Interviewer: The target is an SRPBCC family protein from Myxococcota, possibly just one domain of it.

Its sequence is: MRRCDISLELDCPPERFWQLYFDADFNRETFVDALGWEPPTILEFRSDEREIVRNLSARPRLDIPGKVAKLIGEQLGYREWGRFDRGRSEFVFRHRTNIFGERMKMSGRSSGEPLGEARMRWRTKIDIECSILGVGRLLERTVEQNIEKSYPVCARYWNRWLAAHPNAKSAS

The starting binder is a nanobody, numbered sequentially along its chain: EVQLVESGGGLVQAGGSLGLSCSASGLVSNIYRYGWYRQAPGKQREFVARIRFLGITDYADTVKGRFTISRDNAKNTVYLQMNSLKPEDTAVYYCSSRDYLGNDYWGQGTLVTVSS

Co-folded model of the target and the binder:
């Protein structure tokens, strides 16, 4: 098992961030324009006063060593099951890939901590577990390295987007 | 299901102004964006304006600076203010919405006629 703990600063307050995070156009733009991935597909979305439930599928573009690339092939994708708890202001999620089933598991939690009135610290903790004999540690490290690269890319994109949309930075 | 009902269409002289409104009902909590499209006789339906969550707007080049989309979340109503109208703005104007699952909903349309 590998564990990631990533903290990044964003140029909006937490409530505004979660509104953007769950906006379907913004989510698509993050995947496509920030990460260079194919557009995600939202498979379930439900929102009420207590929570947001979102399930999606995605096809990531990972930086993968040649040995790992042979194991994965060209059709890597994943499903995400996510729940945002409005009372706790916390997003909890699980991922499963299309090619390893329960042998490759990823789960995490994400929160926003205010840094004054206009900024926040976006913190995400992720557990990565692969039980595939002989290659499990290599796969866990590969996923960890890609997460550590992609999360800062998203944060930089989001801060550039916020600078270009000053009305979206302000709480209303 | 989401239902959209447009109103405010009519006849106006070139250079005039007209405000359209669109009332949304049903499962509106699943809608993340609204828009206006228009269709002139013999032409395909074309994009006019769109308002996303948090009030982010997009406009067709042909209406930028003349048209303004806005929304009132408390009333579930979307507006299109049209200024400096031209005869080529004559069309049936349709309100649209899109939910998180990718379904599109359309109103019945309201006719706008701009006379010279």
């Amino acid at each position: 098992m590998r564990r990631c703990d990533i903290s990044l600063e964003l140029d909006c307050p937490p409530e505004r961030f979660w509104q953007l995070y769950f906006d379907a156009d913004f989510n698509r733009e993050t995947f496509v324009d920030a990460l260079g991935w194919e557009p995600p597909t939202i498979l379930e979305f439900r929102s009420d006063e207590r929570e947001i439930v979102r399930n999606l599928s995605a096809r990531p573009r990972l930086d993968i060593p040649g040995k790992v690339a042979k194991l994965i092939g060209e059709q890597l994708g994943y499903r995400e099951w996510g729940r945002f708890d409005r009372g706790r202001s916390e997003f909890v999620f699980r991922h499963r890939t299309n090619i390893f089933g329960e042998r490759m598991k990823m789960s995490g939690r994400s929160s926003g901590e205010p840094l004054g009135e206009a900024r926040m610290r976006w913190r995400t903790k992720i557990d990565i577990e692969c039980s595939i004999l002989g290659v499990g540690r290599l796969l866990e490290r590969t996923v960890e390295q890609n997460i550590e690269k992609s999360y800062p890319v998203c944060a930089r994109y989001w801060n550039r987007w916020l600078a270009a949309h000053p009305n979206a930075k302000s709480a209303s | 299901e989401v239902q959209l009902v447009e109103s405010g269409g009519g006849l106006v002289q070139a250079g005039g102004s007209l405000g359209l409104s669109c009332s949304a009902s049903g499962l509106v909590s699943n809608i993340y964006r609204y828009g206006w499209y228009r269709q002139a006789p013999g032409k395909q339906r074309e994009f006019v304006a769109r308002i996303r969550f948090l009030g982010i707007t997009d406009y067709a080049d042909t209406v930028k600076g003349r048209f303004t989309i806005s929304r009132d979340n408390a009333k579930n109503t979307v507006y299109l203010q049209m200024n400096s109208l031209k005869p080529e703005d004559t069309a049936v104007y349709y309100c649209s919405s899109r939910d998180y699952l990718g379904n599109d909903y359309w109103g019945q349309g309201t006719l706008v006629t701009v006379s010279s």

Where does it sit?

Designer: On a patch of helices, loops and a strand, where acidic and hydrophobic side chains mix. Every structure and effect on binding here is a model's prediction, plausible perhaps, but not measured.

Interviewer: The first step is R33Y, in the binder's CDR1. What happens?

Designer: R33 forms a salt bridge with target D25. The variant ranks lower than the parent, meaning the best design so far, and has no reliable pose. Tyrosine cannot supply the positive charge, which probably explains the drop.

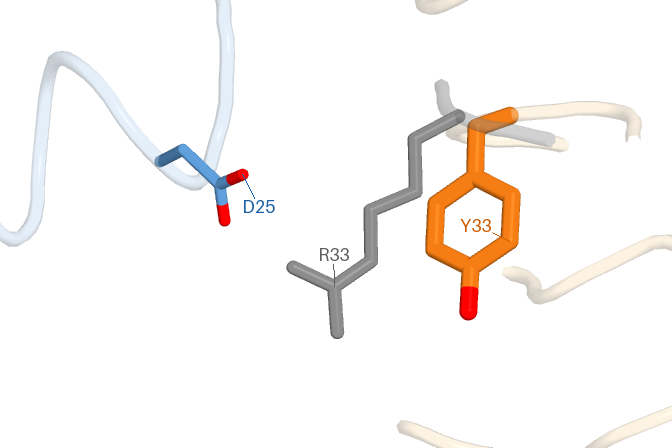
R33Y near target D25, with the old side chain gray, the new one orange and target residues blue. Dashes in these pictures mark polar contacts in a single prediction; the description keeps to bonds found in a majority of the models.

Interviewer: What about F53L in CDR2 with L101R in CDR3?

Designer: F53 rests on target Q19, and L101 on target E44. Predicted binding is reduced, and the binder's placement becomes uncertain. Arginine beside a glutamate looks attractive, but with two edits and no clear contacts, neither can be singled out.

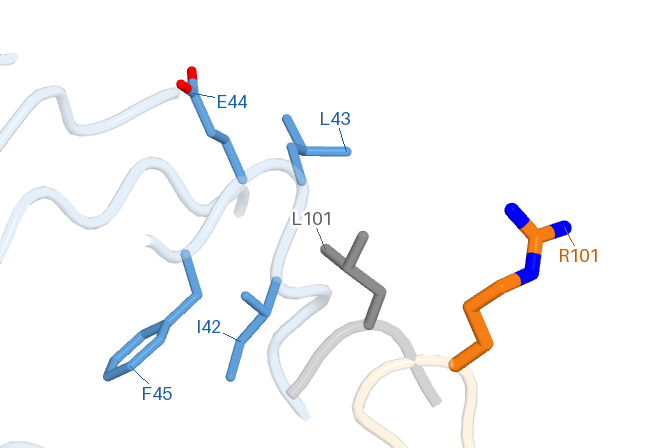
L101R beside target I42, L43, E44 and F45.

Interviewer: And I56K with L101F?

Designer: I56, in CDR2, lies against target W161, while L101 meets target E44. This pair ranks lower, without a dependable pose. Lysine may suit the tryptophan surface less well, or phenylalanine may crowd the strand.

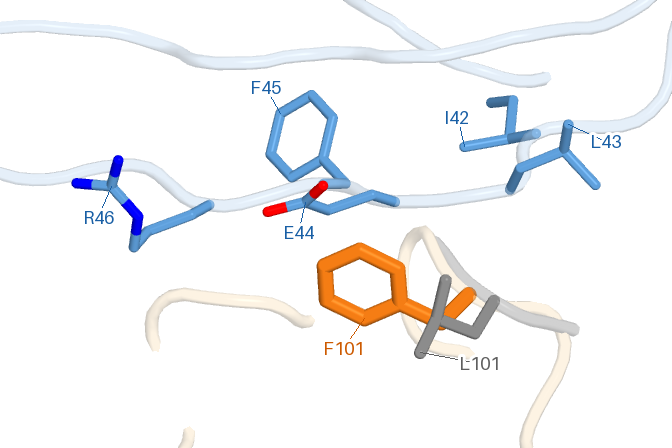
L101F laid onto the parent's pose, beside target I42 through R46.

Interviewer: What does R52A do?

Designer: R52, in CDR2, leans on target D25 and forms a salt bridge with E29. With alanine, predicted binding is reduced and no trustworthy pose emerges. This acidic helix presumably favors arginine's reach and charge, and alanine has neither.

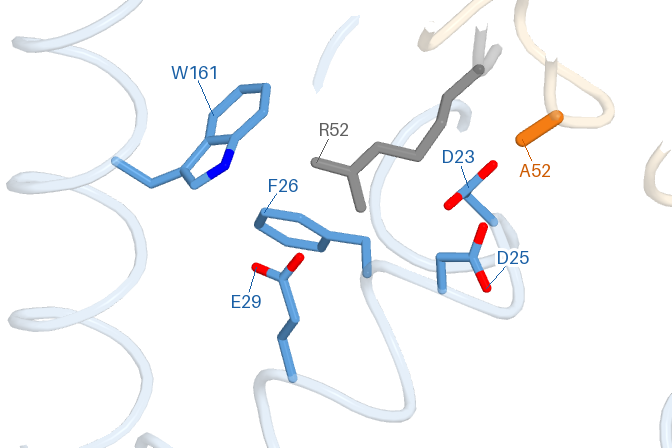
R52A among target D23, D25, F26, E29 and W161.

Interviewer: How does Y32L fare?

Designer: Y32, in CDR1, touches target A24 and D25 and hydrogen bonds to D25. The edit ranks lower, leaving the binder's position in doubt. Leucine offers a hydrophobic surface but no side-chain donor for the aspartate, which may be the cost.

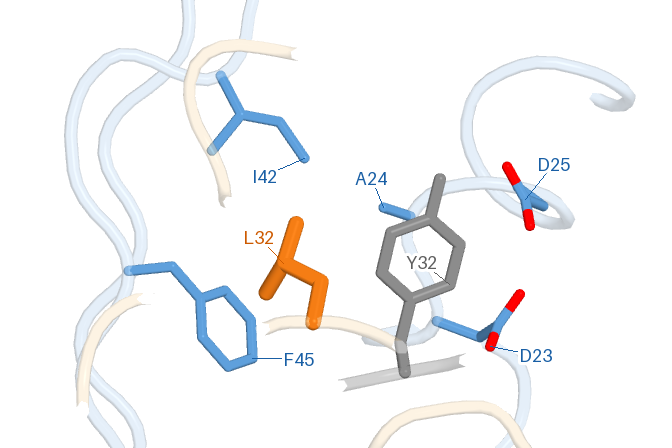
Y32L near target D23, A24, D25, I42 and F45.

Interviewer: What about Y100Q?

Designer: Y100, in CDR3, sits against target A24 and F45. Predicted binding is improved, so this becomes the parent. Q100 keeps the F45 contact and hydrogen bonds to the target backbone at F22 and A24. Binder N30 also gains a hydrogen bond to the backbone of target F45. A flexible amide can probably reach backbone groups that the rigid ring cannot.

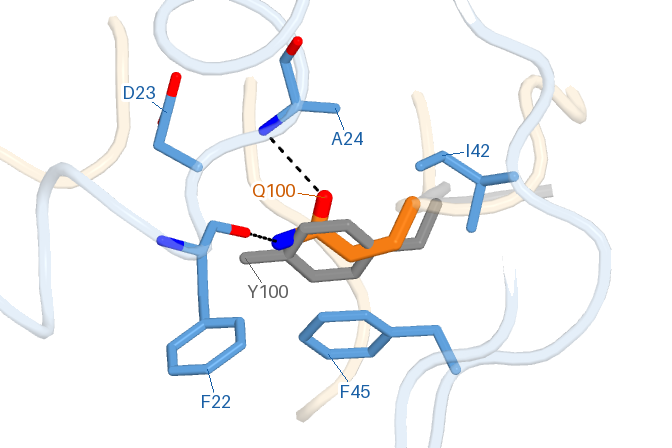
Y100Q among target F22, D23, A24, I42 and F45.

Interviewer: With Q100 in place, what comes of R33D plus R52Y?

Designer: In this parent both arginines touch target D25 and form salt bridges to it, and R52 also pairs with target D23 and E29. The variant ranks far lower and cannot be placed reliably. Removing both positive charges while adding a negative one likely sets the binder against this acidic patch.

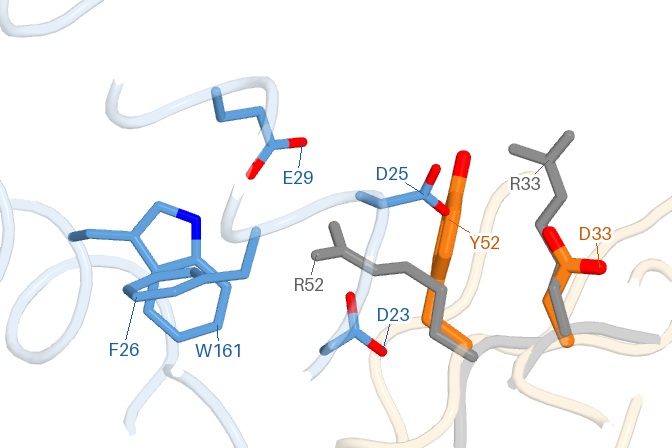
R33D and R52Y laid onto the parent's pose, near target D23, D25, F26, E29 and W161.

Interviewer: And L54F?

Designer: L54, in CDR2, nestles against target R16, Q19 and L20. Phenylalanine ranks lower. It still meets Q19 and L20 but loses R16, suggesting that the flat ring follows this helix less well in this parent.

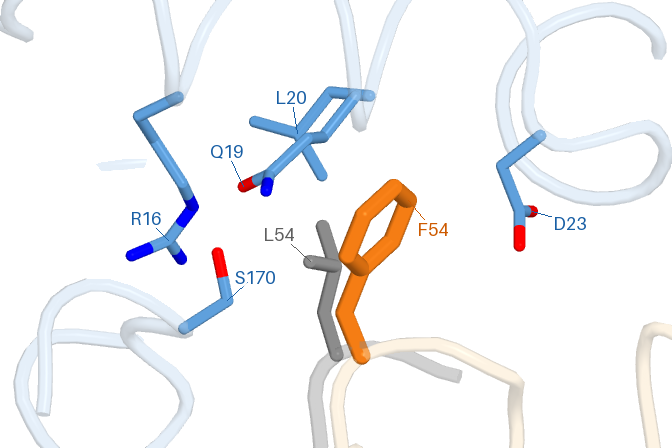
L54F near target R16, Q19, L20, D23 and S170.

Interviewer: Next door, what does F53N change?

Designer: F53 contacts target Q19. Predicted binding is essentially unchanged, and the parent stays. N53 only grazes target D23, so the aromatic ring seems to contribute little here.

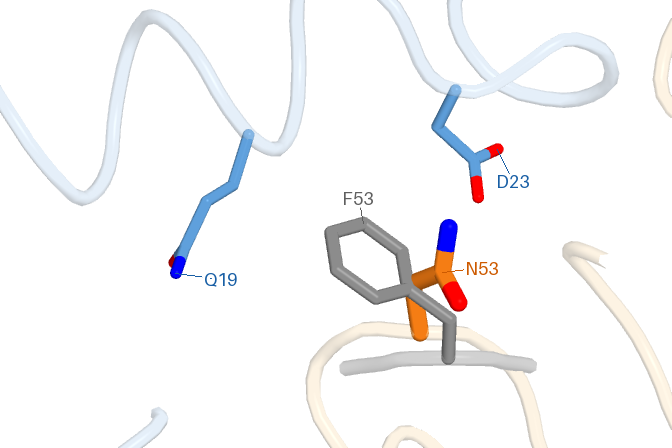
F53N beside target Q19 and D23.

Interviewer: What about L101F alone?

Designer: L101 now lies against I42 and E44 on the target strand. Predicted binding is greatly reduced, with no settled pose. This step isolates the edit, and the likely reading is that the ring is too bulky for that spot.

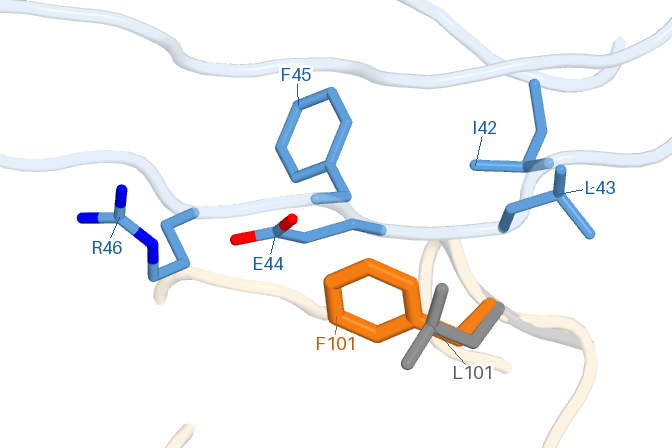
L101F laid onto the parent's pose, along target I42 through R46.

Interviewer: How does Q100K compare with the parent?

Designer: Q100 hydrogen bonds to the target backbone at F22 and A24 and touches F45. Lysine ranks far lower, and its pose is unreliable. Its charged tip cannot both donate and accept hydrogen bonds as an amide does, so it may fit poorly here, however acidic the neighborhood.

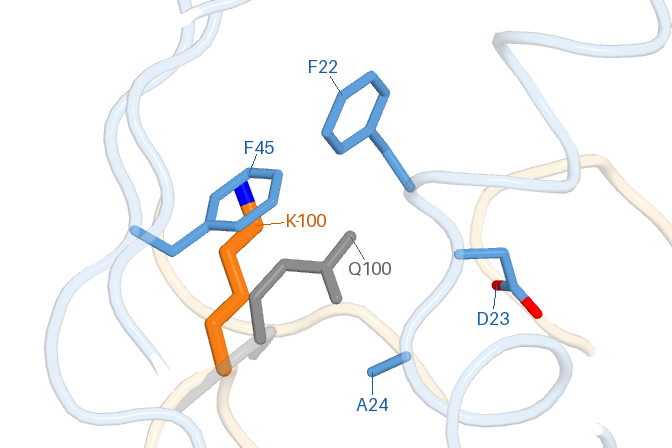
Q100K among target F22, D23, A24 and F45.

Interviewer: And F53Y together with L101F?

Designer: F53 meets target Q19, and L101 meets target I42 and E44. The pair ranks far lower, with no convincing placement. L101F alone already causes a large drop, so this says little about the tyrosine.

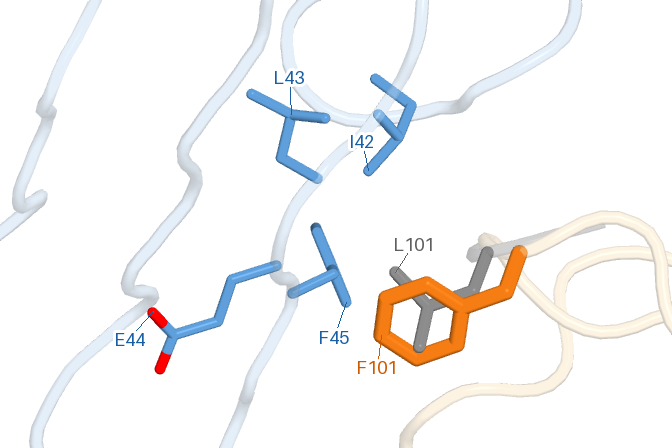
L101F beside target I42, L43, E44 and F45.

Interviewer: What happens with Y32E?

Designer: Y32 still covers target A24 and D25, hydrogen bonding to the latter. Predicted binding is sharply reduced, and the pose is uncertain. Glutamate replaces a donor with a negative charge beside an aspartate, so repulsion is a reasonable inference.

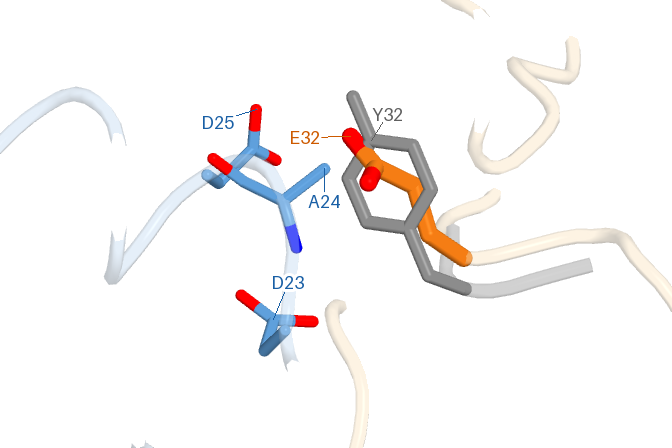
Y32E near target D23, A24 and D25.

Interviewer: What about Y32N with L101V?

Designer: Y32 has those same contacts with target A24 and D25, and L101 rests on target I42 and E44. This variant ranks far higher, and both edits join Q100 in the new parent.

N32 keeps a hydrogen bond to D25, while V101 touches I42, E44 and now target F45. Elsewhere, binder F53 gains target L20 and binder L54 gains target A168, although R52 loses its salt bridge to target D23 and Q100 its hydrogen bond to target F22. The smaller side chains may let the whole binder settle differently while preserving the chemistry each spot favors. Neither edit appears alone, so the credit belongs to the pair.

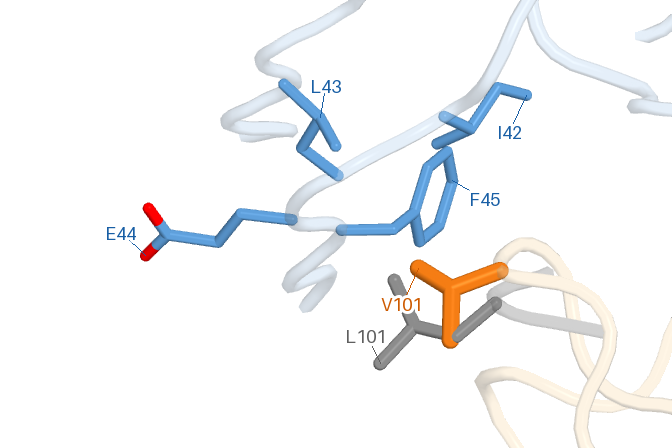
L101V beside target I42, L43, E44 and F45.

Interviewer: From that parent, what does F53I do?

Designer: F53 now touches target Q19, L20 and D23. Predicted binding is improved, and I53 is carried forward. It meets the same residues, while binder R52 loses its packing and salt bridge with target D25. A compact, branched side chain may fit more comfortably, but the contacts do not explain the gain.

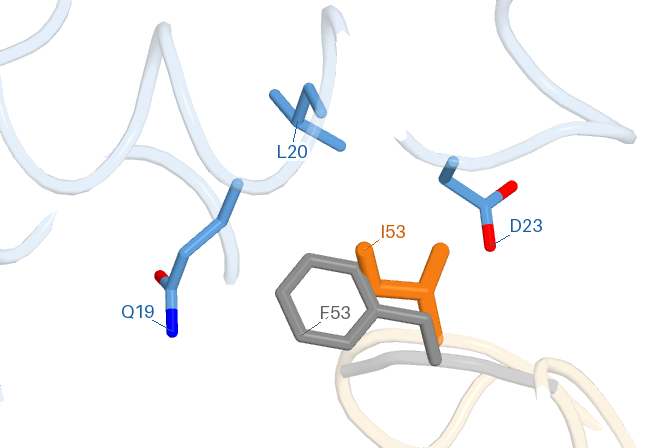
F53I near target Q19, L20 and D23.

Interviewer: And R33Y with I53F?

Designer: R33 holds its salt bridge to target D25, and I53 lies on target Q19, L20 and D23. The combination ranks far lower. Y33 scarcely reaches D25 and F53 keeps only Q19, although binder R52 regains its packing and salt bridge with D25. Both edits probably contribute, since earlier steps separately favor arginine at 33 and isoleucine at 53.

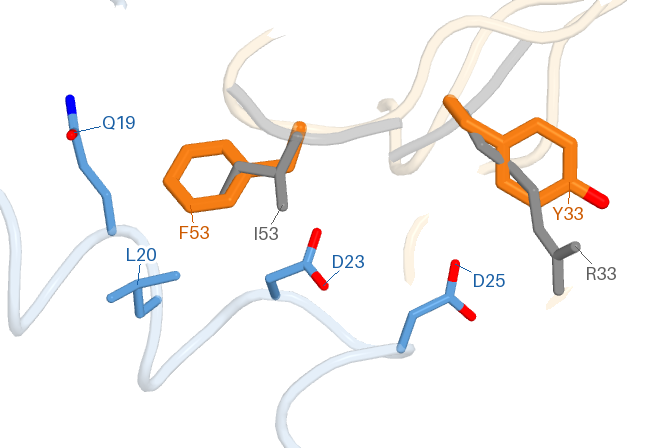
I53F and R33Y near target Q19, L20, D23 and D25.

Interviewer: What about L54F with G55D?

Designer: L54 touches target R16, L20 and A168, while G55 has no consistent target contact. The variant ranks about level with the parent, which is kept. F54 retains those neighbors and adds target Q19, D55 finds no steady partner, and binder R52 regains a salt bridge to target D23. Added contacts need not improve predicted binding. L54F alone ranks lower on an earlier parent, so either the changed surroundings or G55D may offset its cost.

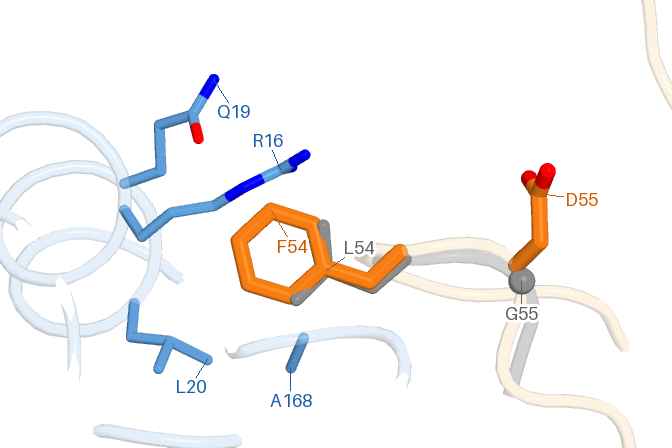
L54F and G55D near target R16, Q19, L20 and A168.

Interviewer: Which design comes out best overall?

Designer: The one carrying Y32N, F53I, Y100Q and L101V. It ranks far higher than the start, and its interface is predicted with confidence.

Its sequence is: EVQLVESGGGLVQAGGSLGLSCSASGLVSNINRYGWYRQAPGKQREFVARIRILGITDYADTVKGRFTISRDNAKNTVYLQMNSLKPEDTAVYYCSSRDQVGNDYWGQGTLVTVSS

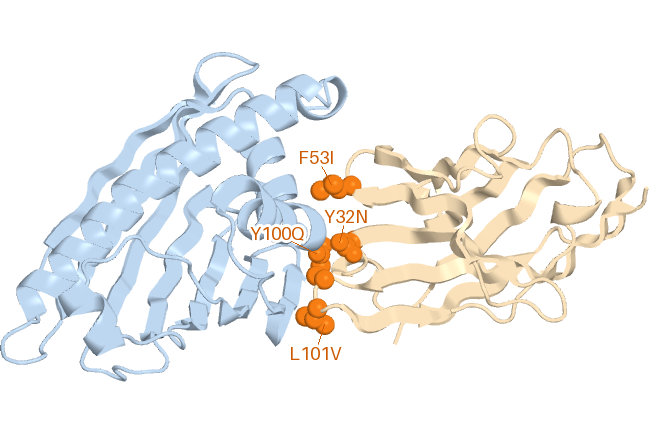
The whole final complex, with the target pale blue, the binder pale orange and side chains that differ from the start as orange spheres.

Interviewer: So what does this target want from a binder?

Designer: At the acidic center, the predictions favor positive charges and a neutral hydrogen bond donor: binder R33 and N32 facing target D25, and binder R52 facing target E29. At binder position 100 they favor glutamine, whose amide reaches the backbone of target A24 while the side chain rests on F45, a residue binder N30 also touches.

On the flanks, they favor modest, branched hydrophobic side chains. Binder I53 and L54 cover the helix around target L20, and V101 fits the target strand at I42, E44 and F45, though V101 and N32 are supported only as a pair. Binder I56 lies on target W161 and H165, but no step isolates its role.

The predictions argue against removing either arginine, putting leucine or glutamate at 32, lysine at 100 or phenylalanine at 101. Extra bulk at 54 brings no predicted gain either. They favor keeping the charge pairs and matching the size of the surrounding side chains to the space available.